The target was the translesion error-prone DNA polymerase V autoproteolytic subunit from Bacteroidota, or possibly one domain of it.

Target sequence: MEEALKRRVLDIALPFVNTSIPAGFPTPALDYQEEEIDLSRILQPNPNSSFIIKVKGDSMTDANIPDGCMAVVDRSIRPGTGDIIVAALNGEYTVKRLVKAGRSWVLHPENAFYKPIVITEDCDFQVWGVVTAVIVDMRK

Starting minibinder: MELLEEFKSKKKGLYAIAFKPKGADDPNAPVYFLLELASGRRFLIGIPLRRYPKVLESFRELFQ

Here is the predicted structure of the unmutated complex.
């Protein structure tokens, strides 16, 4: 399941390709069937181009994006410096801040324990989209 | 932190506040909503400042 989704997203992860994102990208259930609100609807500015992922890892904790939170991602937004993006880098998915440094793009973690990654022509790099909202369930 | 707006709905049992770091005025600076549902379940929601006007409208409608 997870492996197949990675392959599908990689096929369409280029922001300017005419290919649609395949149906079946797992939206983590923002299961509010027992609650009064649908946060995904409130927070998705472009519902036709937006999807929700679960953040894995702790490289963005200083930006209040902890492991296990949900991120709303919009693939129609052209990424720019200062944006938090979801990308595939050398076969692995990552959430980082995109920063222009001189002539280079850099994936900047928001955790001093991690090192920035300079994007070179040798990188297998594809942007899936720009993070437009983060949702942290504070129950736990 | 700077309080931006408070939302209350006695009828729905909902409470929220919107707030942001003082002096953080660029379009990518974070704005936060702390939302508490009638059940007591709480969410911290972060958005970029450029989205605040539209998300604020949605919160105001939710609390009506």

All structures and binding effects here were computed rather than measured, so they could be mistaken.

The first step was G46->T, in the binder's fourth strand, where the glycine formed a backbone hydrogen bond with target V134. The variant had higher predicted affinity than the starting design and became the parent, the design on which further substitutions were made. Threonine kept that bond and added no contact, while binder P48 came away from target T132. Replacing a flexible glycine may have steadied the strand, though the contacts did not show why threonine suited the site.

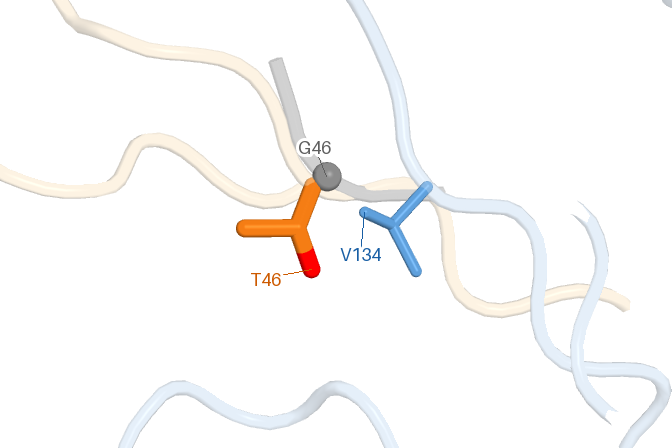
G46->T beside target V134, with the old residue in gray, the new one in orange and target residues in blue. In every panel, a dashed line is a polar contact in that particular model; a bond that most other predictions lack is treated as absent in the text.

Next came D26->P, at a binder loop position with no lasting contact with the target. Following this substitution, the binder was predicted to bind more tightly, and it was carried forward. Proline did not engage the target either, but nearby binder N28 gained a hydrogen bond to the backbone of target G82, and P48 returned to target T132. Proline restricts the backbone, so it plausibly helped by positioning the loop.

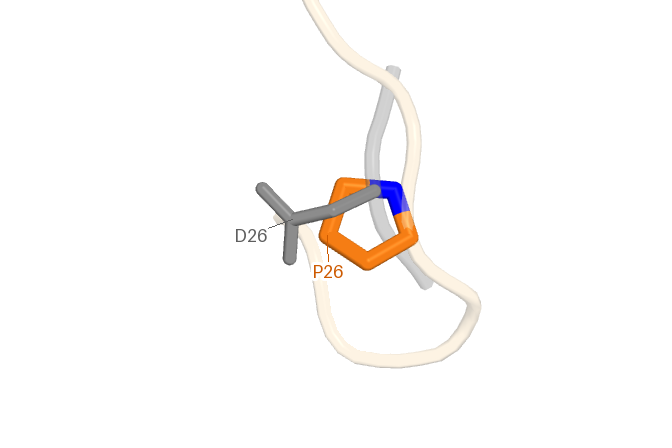
D26->P, with no target residue near enough to be drawn.

L62->A shortened a leucine in the binder's helix that rested against target I37. In the model this made the binder stickier, so the parent now carried G46->T/D26->P/L62->A. Alanine still reached I37. Binder L14 picked up target E36 and binder L35 picked up target L39, while the binder's own L37 left target I37. The smaller side chain may have let its neighbors settle more comfortably against this patch.

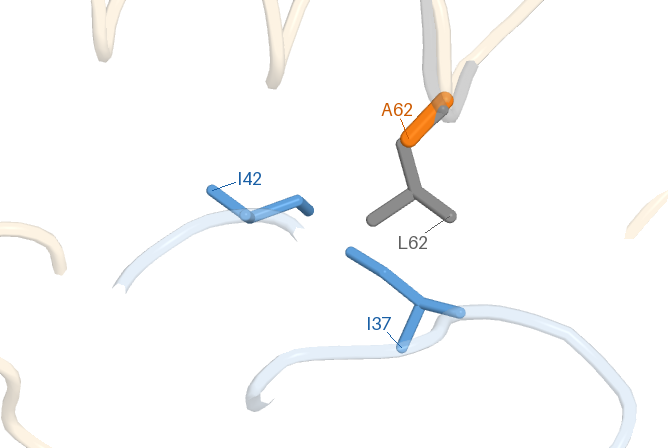
L62->A with target I37 and I42.

L35->A trimmed a leucine in the binder's third strand that lay against target I37 and L39. Predicted affinity was far lower than the parent's, and the leucine stayed. Alanine had no stable partner on the target, and new contacts from binder F43 to target L39 and binder I45 to target I135 did not compensate. Removing the leucine probably left a gap in the hydrophobic interface.

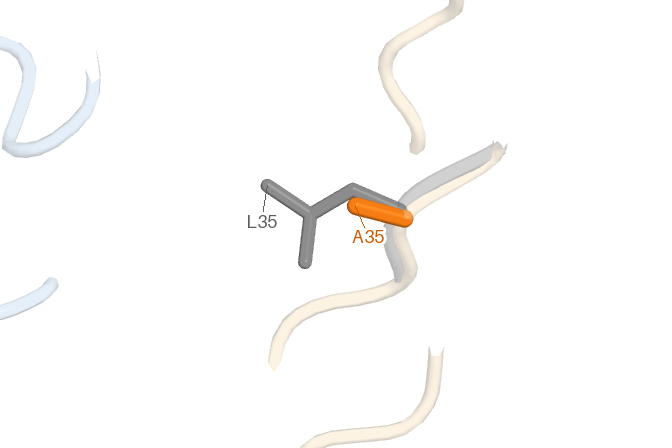
L35->A, with the old binder laid onto the new pose and no target residue near enough to be drawn.

R41->P replaced an arginine in the binder's fourth strand that formed a salt bridge with target D137. With this change the binder was expected to bind less tightly, so it was set aside. Proline only grazed target R139. Losing the charge pair was the likeliest cost, although proline also tends to fit poorly in strands, and this step could not separate the two effects.

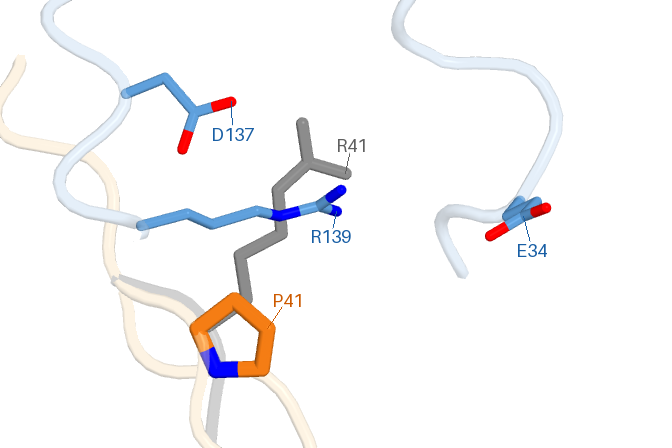
R41->P with target E34, D137 and R139.

T46->L changed the binder threonine whose backbone paired with target V134. The modelled binder came out about as sticky as the parent, which kept its threonine. Leucine preserved the backbone bond and added side-chain packing against target I65 and V134. Those extra contacts apparently brought no net benefit.

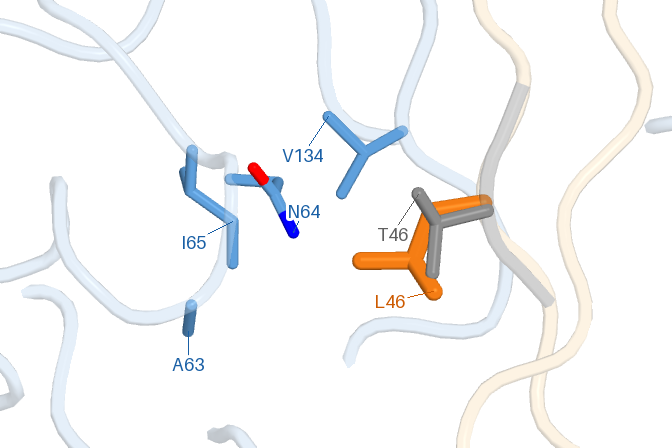
T46->L with target A63, N64, I65 and V134.

N28->D put a charge on the binder's loop asparagine, which sat against target G82 and hydrogen-bonded to the backbone of T81 and G82. This variant had lower predicted affinity and was dropped. Aspartate lost those bonds and merely brushed target G82 and R97. An asparagine amide can donate hydrogen bonds to backbone carbonyls and a carboxylate cannot, which would account for the difference between two residues of nearly the same shape.

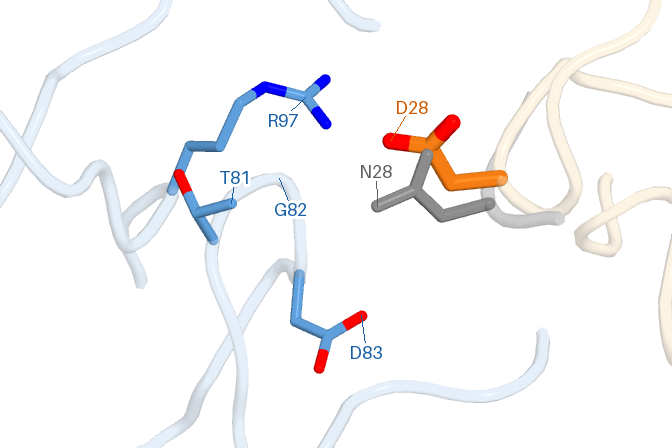
N28->D with target T81, G82, D83 and R97.

The next step, T46->Y, placed an aromatic ring where the binder's backbone bonded to target V134. Following it, the binder was predicted to hold the target less tightly, and the parent stood. Tyrosine retained the bond and leaned against V134. The ring may have been awkward to accommodate, but no lost contact explained the result.

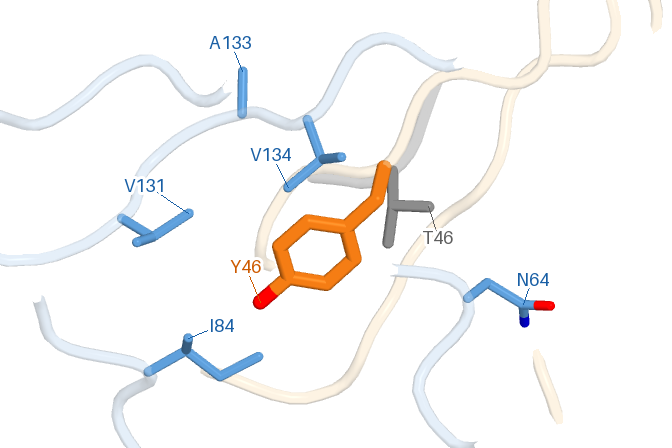
T46->Y with target N64, I84, V131, A133 and V134.

L35->Y enlarged the binder leucine that touched target I37 and L39. It rendered the binder less sticky in the prediction and was not kept. Tyrosine held L39 but lost I37. Binder R41 and F43 gained contacts with target E36, while binder L14 left E36 and binder R51 lost its bond to the backbone of target L43. Taken with the alanine result, this suggested a site sized for leucine, where a larger, more polar ring disturbed its surroundings.

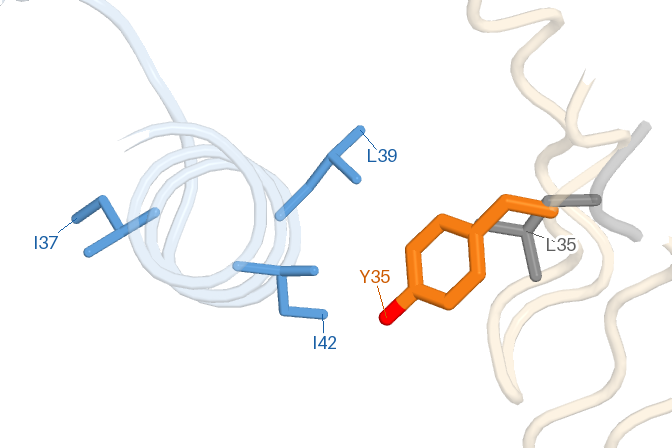
L35->Y with target I37, L39 and I42.

L14->I moved the branch point of a side chain in the binder's second strand that contacted target E36 and I37. Computed affinity was similar to the parent's, and leucine was retained. Isoleucine kept only E36, and binder N28 lost its bond to target T81. Neither missing contact seemed essential.

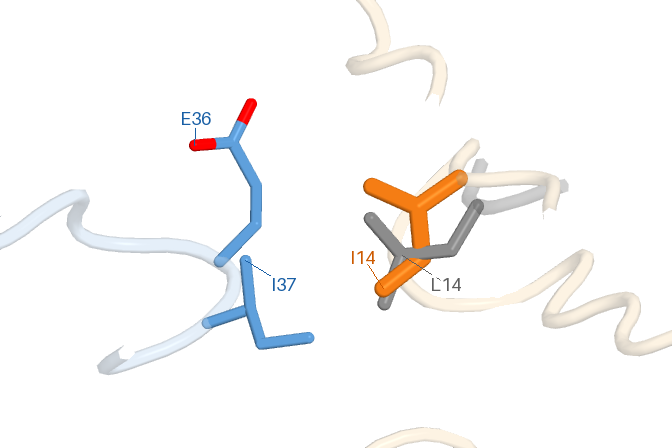
L14->I with target E36 and I37.

T46->V exchanged a hydroxyl for a methyl group on the binder residue paired with target V134. The resulting binder was expected to bind less tightly and was discarded. The backbone bond survived, but binder N28 lost its bond to target T81 and its packing against G82. Valine resembles threonine in shape and also favors strands, so strand preference alone seemed unable to explain this position.

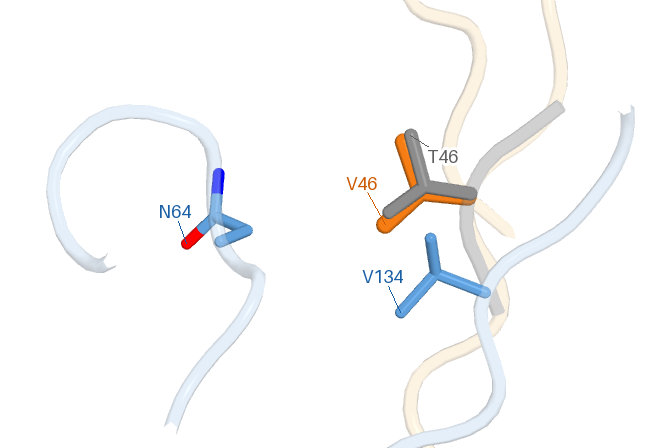
T46->V with target N64 and V134.

I45->Y altered an isoleucine in the binder's fourth strand that nestled against the target's helical residues L39 and L43. This made the modelled binder far less sticky, and isoleucine stayed. The variant could not be placed reliably on the target, so its contacts were uncertain. A reasonable guess was that tyrosine was too bulky and polar for this hydrophobic spot beside the paired strands.

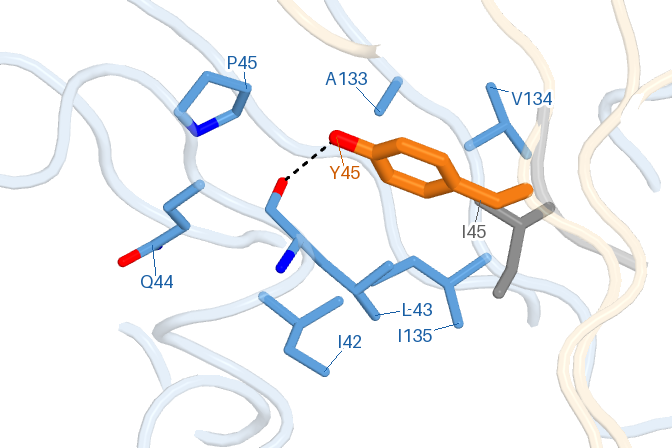
I45->Y with target I42, L43, Q44, P45, A133, V134 and I135.

V55->L lengthened a valine in the binder's helix that only skimmed target I42 and L43. The variant's predicted affinity was far lower, so the parent was unchanged. Leucine touched those residues just as lightly, but binder R51 lost its bonds to the backbone of target L43 and T132, and binder S58 left target I42. The added bulk may have shifted the helix, making a seemingly minor position costly to change.

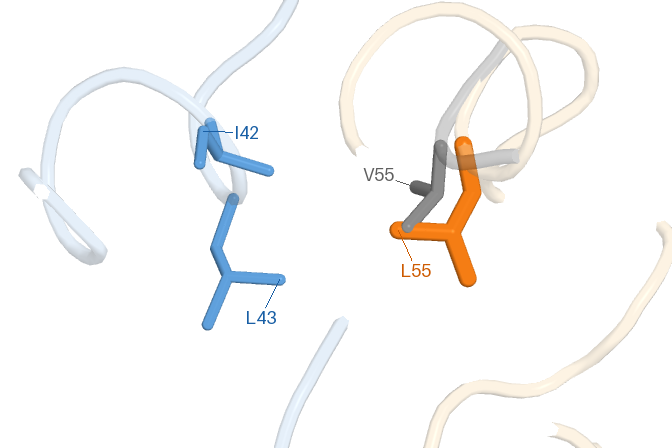
V55->L with target I42 and L43.

F43->V removed a ring from the binder's fourth strand that lay against target Y32 and D137. Afterward the binder was predicted to bind about as tightly as the parent, and the substitution was not adopted. Valine kept the contact with target Y32, binder L37 joined it there, and binder S39 gained a hydrogen bond to target E35. These additions may have offset the missing ring.

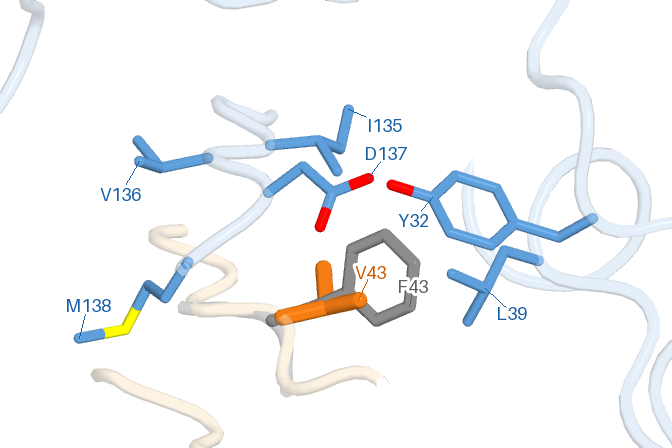
F43->V with target Y32, L39, I135, V136, D137 and M138.

R51->H replaced an arginine in the binder's helix that rested on target T132 and hydrogen-bonded to the backbone of L43 and T132. The computed effect was a less sticky binder, so arginine remained. Histidine still touched T132 but made neither bond. It probably lacked the reach and the multiple donors that let arginine bridge two parts of the target.

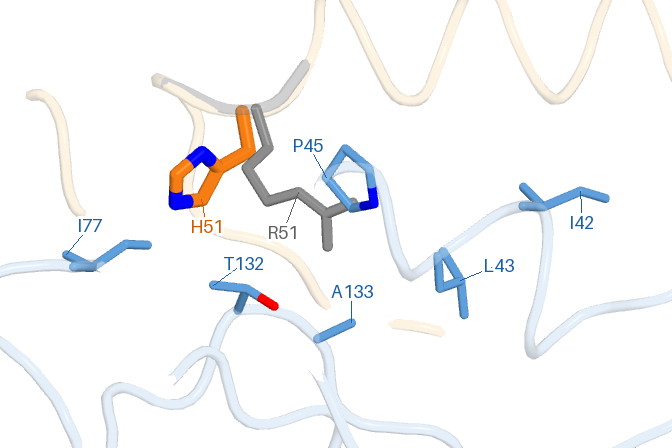
R51->H with target I42, L43, P45, I77, T132 and A133.

T46->I put a larger branched side chain on the binder residue bonded to target V134. Predicted affinity fell below the parent's, and threonine stayed. Isoleucine kept the backbone bond and packed against target N64 and V134, while binder N28 lost its bond to target T81. The contacts did not clearly explain why leucine was tolerated here when isoleucine, valine and tyrosine were disfavored.

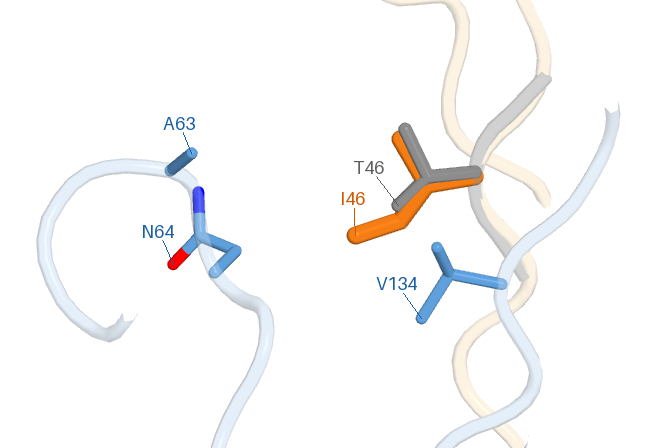
T46->I with target A63, N64 and V134.

F63->Q swapped a phenylalanine in the binder's helix, in only glancing contact with target I37, for a polar residue. Following this step, the binder was expected to bind far less tightly, and the change was rejected. Glutamine had no persistent target contact, and the losses elsewhere included binder L35 against target I37 and binder L14 against target E36. The ring may have supported the binder side chains facing that patch.

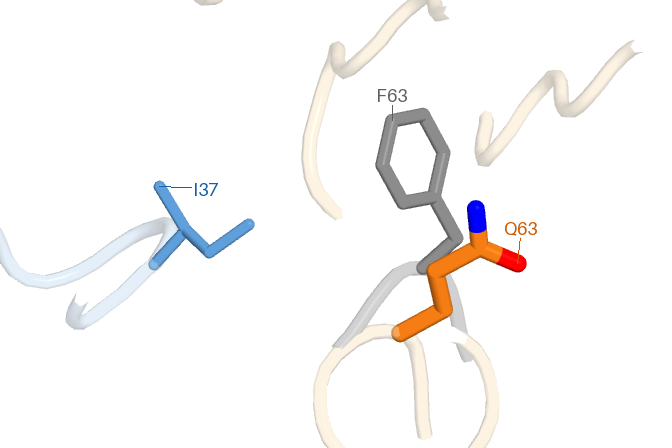
F63->Q with target I37.

R50->E reversed the charge of an arginine in the binder's helix that formed a salt bridge with target D83. The model made this binder less sticky, and it was not taken forward. Glutamate found no steady partner, and binder N28 lost its bonds to target T81 and G82. Repulsion from D83 probably replaced the attraction and may have unsettled the neighboring loop contacts.

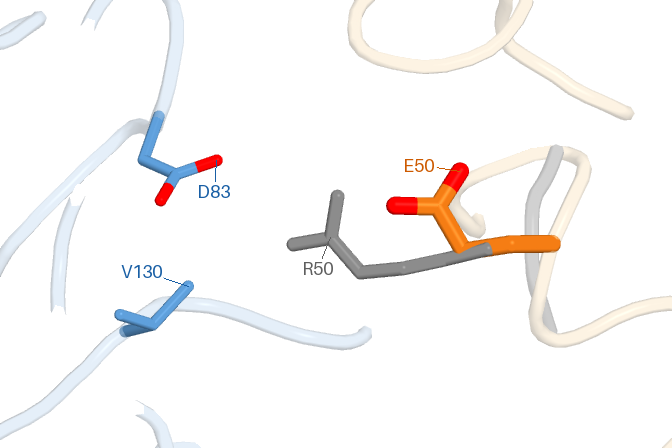
R50->E with target D83 and V130.

The best design overall was G46->T/D26->P/L62->A, with far better predicted binding than the start and a confidently modelled interface.

Final sequence: MELLEEFKSKKKGLYAIAFKPKGADPPNAPVYFLLELASGRRFLITIPLRRYPKVLESFREAFQ

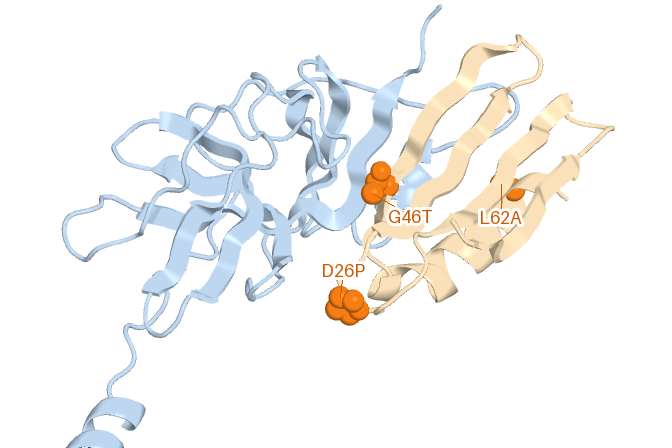
The whole final complex, with the target in pale blue, the binder in pale orange and the side chains from G46->T/D26->P/L62->A as orange spheres.

For this target, the predictions favored a binder strand whose backbone at R42, L44 and T46 paired with target M138, V136 and V134. Beside it, they favored medium-sized aliphatic side chains at binder L35 and I45, covering target I37, L39 and L43. The preferred polar residues were arginines at binder 41 and 50, opposite target D137 and D83, and the hydrogen-bond donors N28 and R51, reaching the target's backbone. Binder positions with little direct contact also mattered, with the models preferring proline at 26, valine at 55, alanine at 62 and phenylalanine at 63.

The binder tolerated isoleucine at 14, valine at 43 and leucine at 46, without predicted gain. The substitutions most strongly disfavored were alanine at 35, tyrosine at 45, leucine at 55 and glutamine at 63. The predictions also argued against tyrosine at 35, acidic residues at 28 or 50, proline at 41, histidine at 51, and trading threonine 46 for valine, isoleucine or tyrosine.